Designing a minibinder against a bacterial haloacid dehalogenase

The site on this bacterial haloacid dehalogenase posed a problem of mixed chemistry. Its helices presented aromatic rings and leucines alongside acidic, basic and neutral polar side chains, so a binder had to cover a nonpolar surface while accommodating groups that are costly to remove from water.

Target sequence: MISAIFFDLYGTLIDIRTDEHDPWVYSFLSQYLSYHSVKVSPEELKEAYFNEIRRHFEQSEEEYPEVNVSEIFHEIMLKNGKTKYAKAVFRDTALLFRSLTMRHFCLFPSVTDTLTRLAEGYRMAIISDAQWIFAGPEMETLGLDRFFKHRIFSSRLGFKKPDVRLFELAMKKLGVKPEESIYICDNPQRDLVGAKRAGMKCILFRSECLEYSDLIAEGCFFDYSVLENILNAIL

The starting binder, of 80 residues: MDLEEIKEALKSRKDDPEAMIEYLKKVFSQLDPNDGDDRILAFRIIRYVFDLYGGKIEDRRLMKLLFDYLKRFLFGSRSS

A model of the two together, with the target as the first chain:
Amino acid sequence: MISAIFFDLYGTLIDIRTDEHDPWVYSFLSQYLSYHSVKVSPEELKEAYFNEIRRHFEQSEEEYPEVNVSEIFHEIMLKNGKTKYAKAVFRDTALLFRSLTMRHFCLFPSVTDTLTRLAEGYRMAIISDAQWIFAGPEMETLGLDRFFKHRIFSSRLGFKKPDVRLFELAMKKLGVKPEESIYICDNPQRDLVGAKRAGMKCILFRSECLEYSDLIAEGCFFDYSVLENILNAIL
Amino acid sequence: MDLEEIKEALKSRKDDPEAMIEYLKKVFSQLDPNDGDDRILAFRIIRYVFDLYGGKIEDRRLMKLLFDYLKRFLFGSRSS
Repeated sequence: MISAIFFDLYGTLIDIRTDEHDPWVYSFLSQYLSYHSVKVSPEELKEAYFNEIRRHFEQSEEEYPEVNVSEIFHEIMLKNGKTKYAKAVFRDTALLFRSLTMRHFCLFPSVTDTLTRLAEGYRMAIISDAQWIFAGPEMETLGLDRFFKHRIFSSRLGFKKPDVRLFELAMKKLGVKPEESIYICDNPQRDLVGAKRAGMKCILFRSECLEYSDLIAEGCFFDYSVLENILNAIL
Repeated sequence: MDLEEIKEALKSRKDDPEAMIEYLKKVFSQLDPNDGDDRILAFRIIRYVFDLYGGKIEDRRLMKLLFDYLKRFLFGSRSS
């Protein structure tokens, strides 16, 4: 019997589009950083951002490594500026970066109404490849915060999906077994694989591909207004 | 509030940093950081002001104001 529903965040609950390649992001951020004694051109900043992330992934011993974006900016600031910065300064740099990249940001239709009904019968939590410093406030802005007391974010752990440990930790937080658990997600390669490795059922949002590597999702849906019916059919 | 009307008002204030800051404070006070359309409007206004000065704003008060609003409209009062 399903007693817990776990949700991915971006692409599943949140309809978001960002552009980390738009030159204006780095023009604005470069000028902001100059006020903190960091000397880096917009072009150098863009290059440093992607190179530091790539270097971190290459040096990691994790099979599925994840970065902390605020620490990426911290490293860039130390290399091009002062020998020490307060945590708030490099955290704010990351938040400004996120804000500058934002192009579209809203809930998918019917998400709030659906979560309101599901909360009456299920325990719910987030499992997401996300930067927690972005996801927490973004969830609050969209009114998702009240539905999810427990949230598993890859950036807090240093590894991401399909690493089974994300799913195991989420189930432990809710006190549920894999056979009582279902994951709502949008990406077969990461999400279906991760959920099935953890022994969870999986339903795909706006994906017609129910199968990946001999793993089969229990269903799919394209509109949140029908999710409750799909859950009832699986029982 | 109409974005094109706001752009016209911003253009007319380009050479007066005090008037620019005063007008931006007025506009942003009318926007709700928790409203998706208002967030996008705020981001577009900030980008337009930055572009209006050729991607380099010399007035530090104005630049700080844009930093503060950009943060506010994504992360609300949590970031103050």

Each effect reported here rests on a computed assessment of a predicted structure, and nothing was measured. The binder met the target mainly through its third and fourth helices. Each design was made from, and compared with, the best one up to that point, called the parent sequence. All swaps were in the binder.

1. The combined R47V, M63Y and R78Y mutations compromised predicted affinity for the target. In helix 3, R47 had formed a salt bridge with target D22 and lain against W24, whereas valine kept only the tryptophan contact. In helix 4, Y63 retained methionine's contacts with target F28, Q31 and Y35 and added hydrogen bonds to the backbone of F28 and Y32. In the terminal loop, Y78 exchanged a salt bridge with target E140 for contacts with L95, W132, G136 and P137. The binder also shifted on the target, and no single swap could be blamed. The parent sequence was retained.

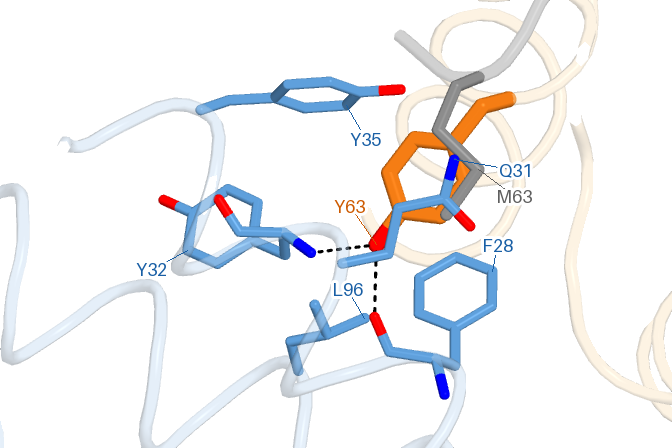
The M63Y swap beside target F28, Q31, Y32 and Y35, with the old side chain in gray, the new one in orange and target residues in blue. The close-ups each come from a single predicted structure, whose polar contacts are dashed; the text counts only contacts that most of the models share.

2. Against the parent sequence, M63P was predicted to make a poorer binder. Methionine had rested against target F28, Q31 and Y35, but the proline variant could not be placed reliably. Proline lacks both methionine's reach and a backbone amide hydrogen, so it may have sacrificed packing and disturbed helix 4. The swap was dropped.

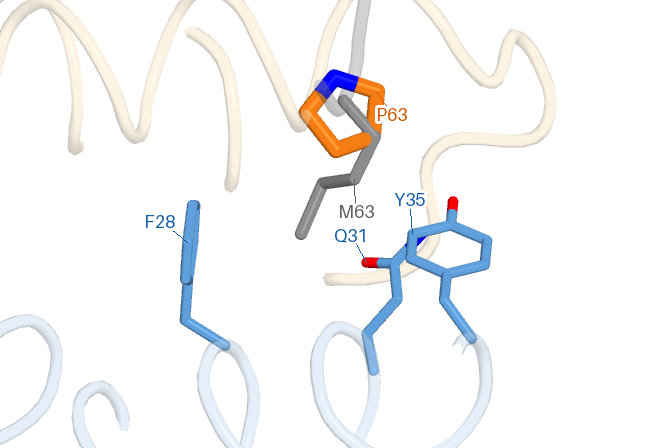
The M63P swap with target F28, Q31 and Y35.

3. Grafting K71Y onto the parent sequence left its modelled grip on the target about the same. This helix 4 lysine had formed a salt bridge with target D92, while tyrosine leaned on target L95 instead. Either the bridge contributed little or the new nonpolar contact made up for it. With no clear gain, K71 stayed.

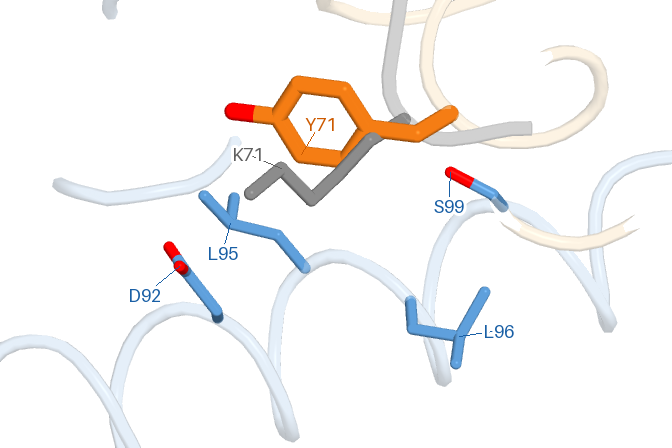
The K71Y swap near target D92, L95, L96 and S99.

4. The R78H variant was expected to bind on par with the parent sequence. Histidine remained against target E140 without arginine's salt bridge, and binder F67 lost contact with target Y35. The ion pair therefore seemed dispensable, as solvent-exposed pairs on loops often are. The swap was not carried forward.

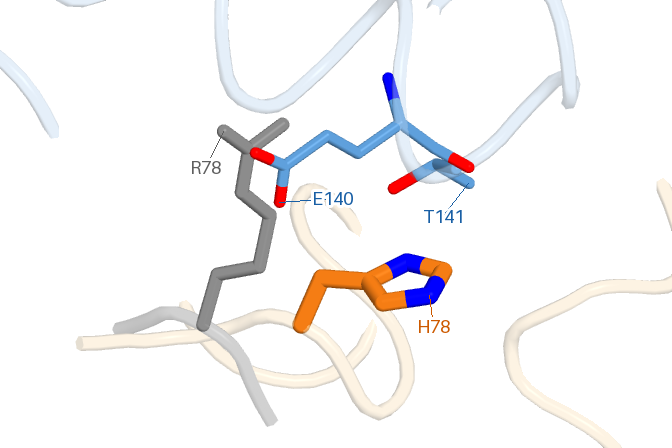
The R78H swap near target E140 and T141.

5. Introduced into the binder, K71E gave a severely compromised predicted affinity. No dependable binding arrangement emerged, and the swap was discarded. Because tyrosine had been tolerated here, losing the salt bridge to target D92 was an unlikely explanation by itself. More plausibly, glutamate brought a negative charge close to that aspartate and turned attraction into repulsion.

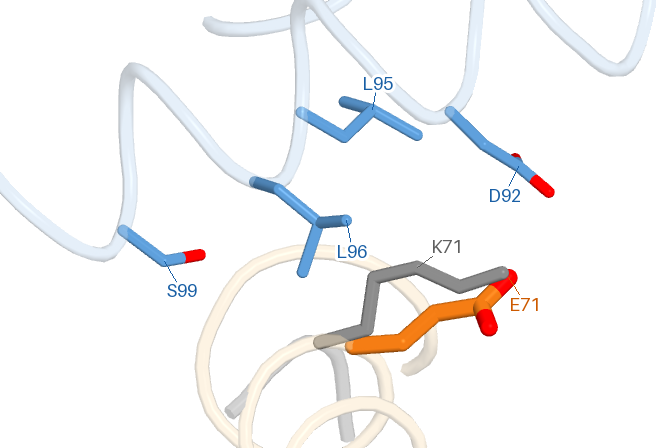
The K71E swap with target D92, L95, L96 and S99.

6. Given R47F, the binder was predicted to bind the target far worse. Arginine had paired with target D22 and lain against W24, despite the like charge of target R103 nearby. The variant's position on the target was uncertain, but a rigid, uncharged ring could not have replaced the salt bridge and may also have fitted badly. R47 was kept.

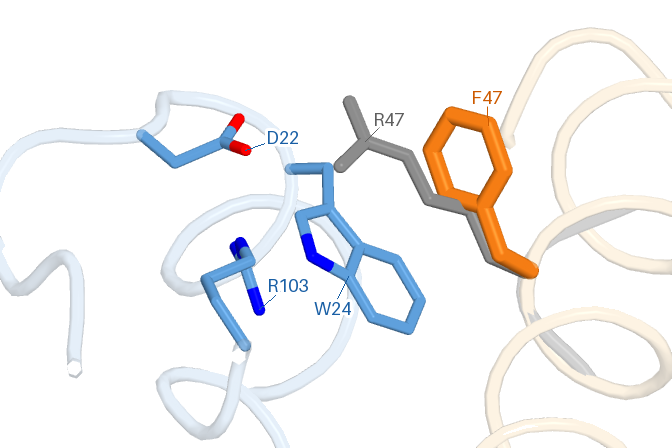
The R47F swap with target D22, W24 and R103.

7. The D68K mutation greatly boosted computed affinity for the target. Neither aspartate nor lysine at this helix 4 position made lasting contact with the target, so direct contacts did not explain the gain. The charge reversal might have suited the target's acidic groups at a distance, or changed interactions within the binder. This design became the parent sequence.

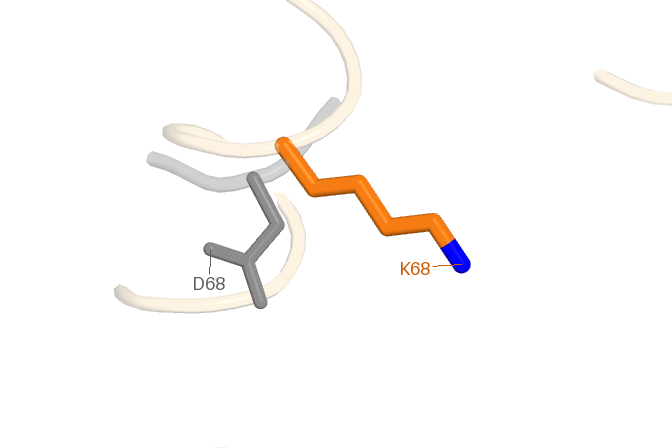
The D68K swap, with no target residue close enough to be drawn.

8. Against the new parent sequence, R47K was predicted to make a much poorer binder. Lysine preserved the positive charge and the contact with target W24, yet lost the salt bridge to D22. Binder F67 also parted from target L96, and binder L74 from target R98 and M102. Since valine had also lost the bridge and phenylalanine could not form one, arginine's longer reach and forked guanidinium group probably mattered here. The swap was rejected.

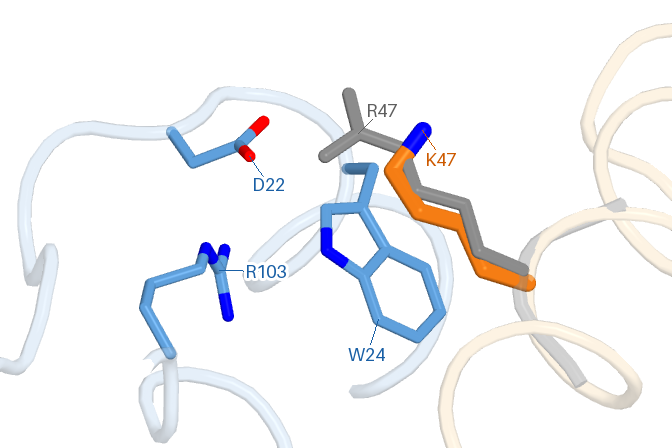
The R47K swap with target D22, W24 and R103.

9. Grafting F50M onto the parent sequence sharply loosened its predicted grip. The helix 3 phenylalanine had covered target S27 and F28, whereas methionine lay against W24 and F28. Further away, binder L70 lost its backbone hydrogen bond to target S99, and binder L74 its contacts with target M102 and F105. A flat, rigid ring may have seated the helices better than a flexible chain could. F50 remained.

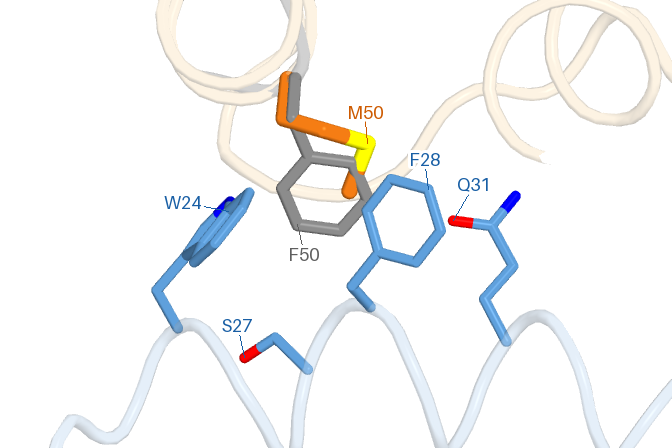
The F50M swap among target W24, S27, F28 and Q31.

10. The F75N variant was expected to show far weaker binding than the parent sequence. At the end of helix 4, phenylalanine had nestled against target L95, R98, P137 and E138, but the small, polar asparagine only grazed R91, D92 and L95. The binder moved, separating its R39 from target F105 and its I40 from target R103. The ring thus appeared to help set the binder's orientation, and it was retained.

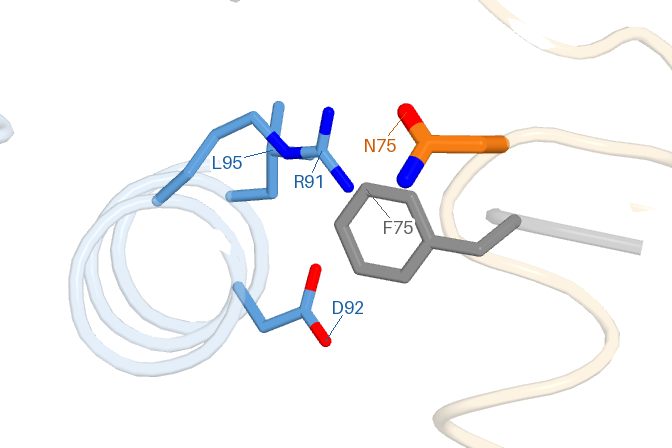
The F75N swap near target R91, D92 and L95.

11. Introduced together, D35N, L74A and R78K gave an improved predicted affinity. Binder position 35, in a loop, had no persistent target contact before or after. In helix 4, L74 had touched target R98, S99, M102, F105 and E138 and made a backbone hydrogen bond to T141, while alanine merely brushed L95, S99 and P137. K78 came lightly against target E140, which arginine had no longer engaged steadily.

Elsewhere, binder R39 moved its hydrogen bond from the target's F105 backbone to T141, and binder I40 and F43 gained contacts with target M102 and S99, respectively. Binder F67 lost target L96, and binder L70 its backbone bond to target S99. The smaller alanine may have let helix 3 settle closer, but no design isolated its contribution. All three swaps entered the parent sequence.

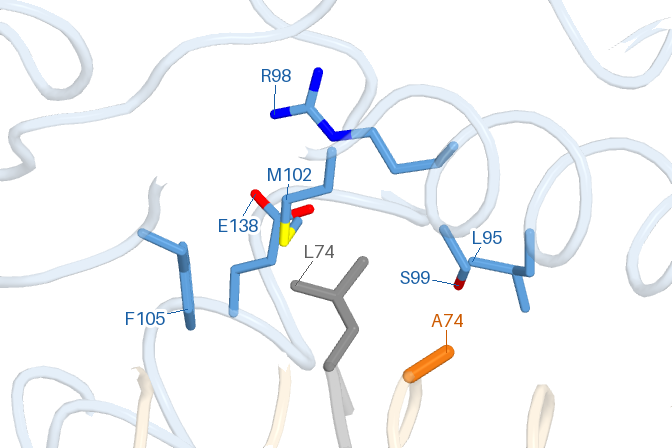
The L74A swap among target L95, R98, S99, M102, F105 and E138.

12. Given M63L, the binder was predicted to bind the target worse. Methionine had spanned target F28, Q31 and Y35, but leucine reached only Y35. New contacts elsewhere, including those of binder F50 and G55 with target Q31, did not compensate. Considered with the proline and tyrosine designs, this suggested a preference for a slender, flexible side chain, and M63 stayed.

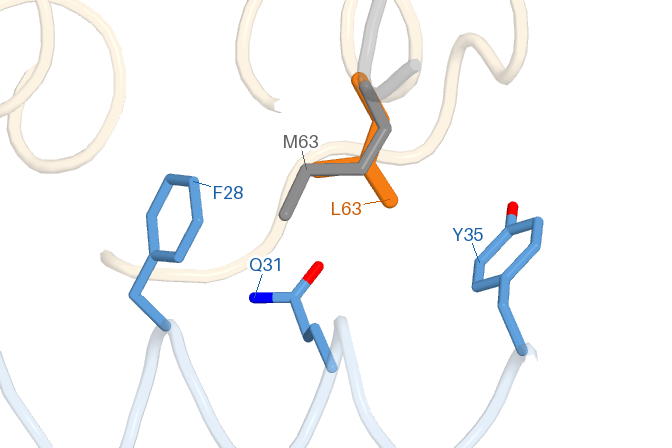
The M63L swap with target F28, Q31 and Y35.

13. The L70F mutation compromised modelled affinity for the target. From helix 4, leucine had fitted among target F28, L96, S99 and L100. Phenylalanine kept these partners and added W24, but binder L66 lost contact with target F28. The larger ring may have crowded an already filled space at its neighbour's expense, and it was not adopted.

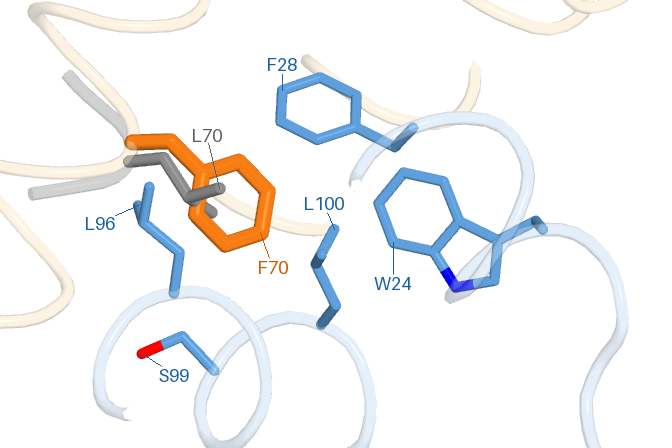
The L70F swap among target W24, F28, L96, S99 and L100.

14. Against the parent sequence, M63L with G76N and S80N was predicted to make a far poorer binder. Leucine again lost target F28, although it touched Q31 and Y35, and the backbone hydrogen bond to target Q31 passed from binder I57 to G55. Binder loop positions 76 and 80 had no stable target contacts before or after. The loss exceeded that from M63L alone, hinting at a cost from the loop swaps that their contacts did not explain. None of the three was kept.

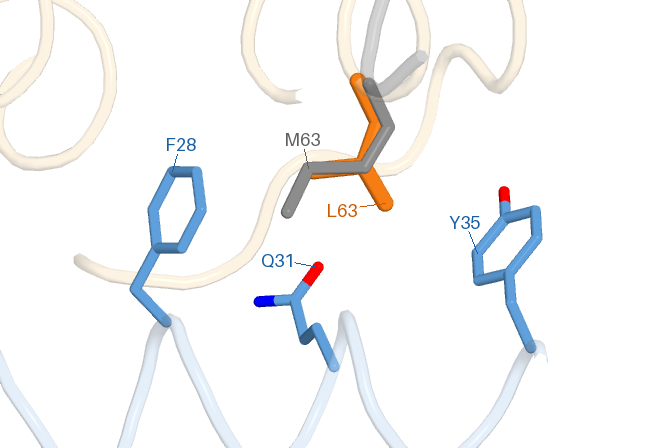
The M63L swap of this design beside target F28, Q31 and Y35.

15. Grafting F50M onto the parent sequence, which had changed since design 9, loosened its computed grip. Phenylalanine now lay across target W24, S27 and F28, whereas methionine touched only F28. A loss in both backgrounds strengthened the inference that this aromatic patch suited a broad ring, and F50 was retained.

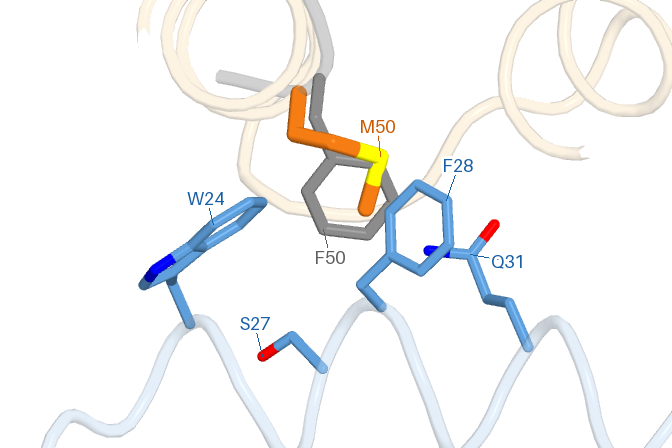
The F50M swap beside target W24, S27, F28 and Q31.

16. The R39K variant was expected to show stronger binding than the parent sequence. In helix 3, lysine kept arginine's packing against target F105 and T141 but gave up the hydrogen bond to T141. The contacts alone did not account for the gain, though a slimmer cation may have been easier to accommodate. The swap was carried forward.

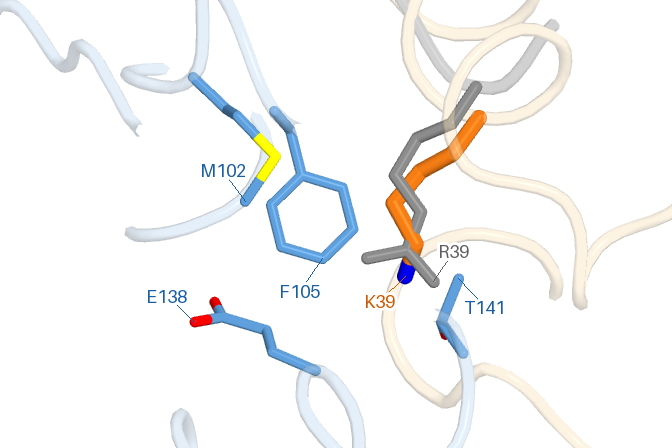
The R39K swap near target M102, F105, E138 and T141.

17. Introduced together into helix 4, R60D, F67E and L70E gave a severely compromised predicted affinity. R60 had rested on target Y35, F67 on target F28, Y32 and Y35, and L70 on target F28, L96, S99 and L100. The variant found no reliable placement. Pressing carboxylates against this largely nonpolar surface would probably carry a heavy desolvation cost, although the swaps could not be judged separately. All were discarded.

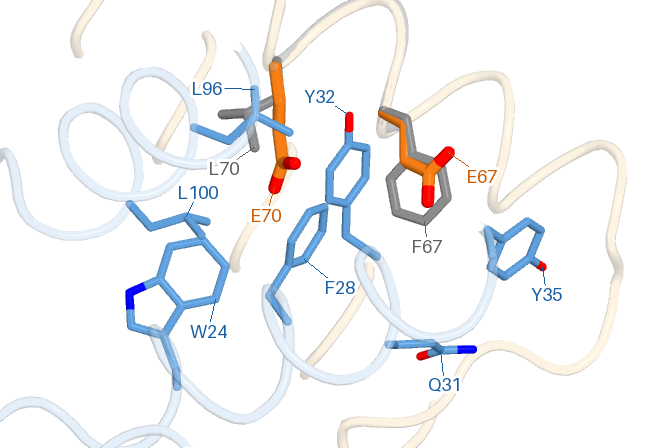
The L70E and F67E swaps facing target F28, Y32, Y35, L96 and L100.

The best sequence overall was design 16, which carried D35N, R39K, D68K, L74A and R78K. Its interface was modelled with confidence, and it was predicted to bind far better than the starting binder.

Final sequence: MDLEEIKEALKSRKDDPEAMIEYLKKVFSQLDPNNGDDKILAFRIIRYVFDLYGGKIEDRRLMKLLFKYLKRFAFGSKSS

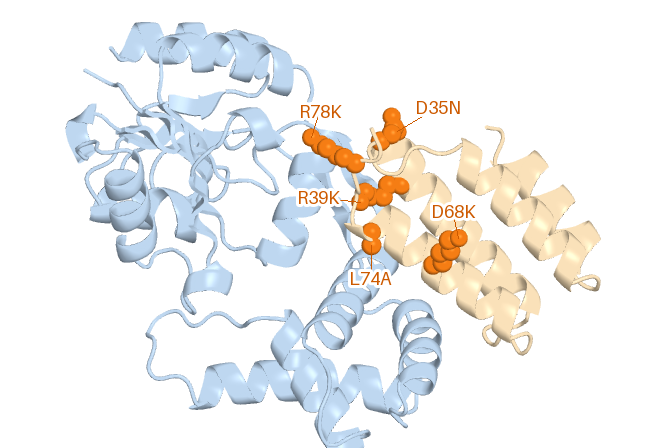
The whole final complex, with the target in pale blue, the binder in pale orange and the side chains that differ from the start as orange spheres.

For this target, the predictions favored a nonpolar core in which binder F50, M63, F67 and L70 surrounded target F28 and covered the neighbouring aromatic residues and leucines. They preferred a ring at binder position 50, flexible methionine at 63 and leucine over a larger ring at 70, with another phenylalanine at 75 against target L95. The case for F67 rested on its contacts and one combined design.

Around that core, the predictions favored arginine at binder position 47 to reach target D22, lysine at 39 beside target F105 and T141, and lysine at 68 despite its lack of a direct partner. Position 71 accepted lysine or tyrosine, position 78 tolerated the loss of its salt bridge, and alanine at 74 was supported only alongside other swaps. The changes to avoid were proline at 63, acidic side chains facing target D92 or the nonpolar patch, a small polar residue at 75, and the seemingly conservative R47K, F50M and M63L.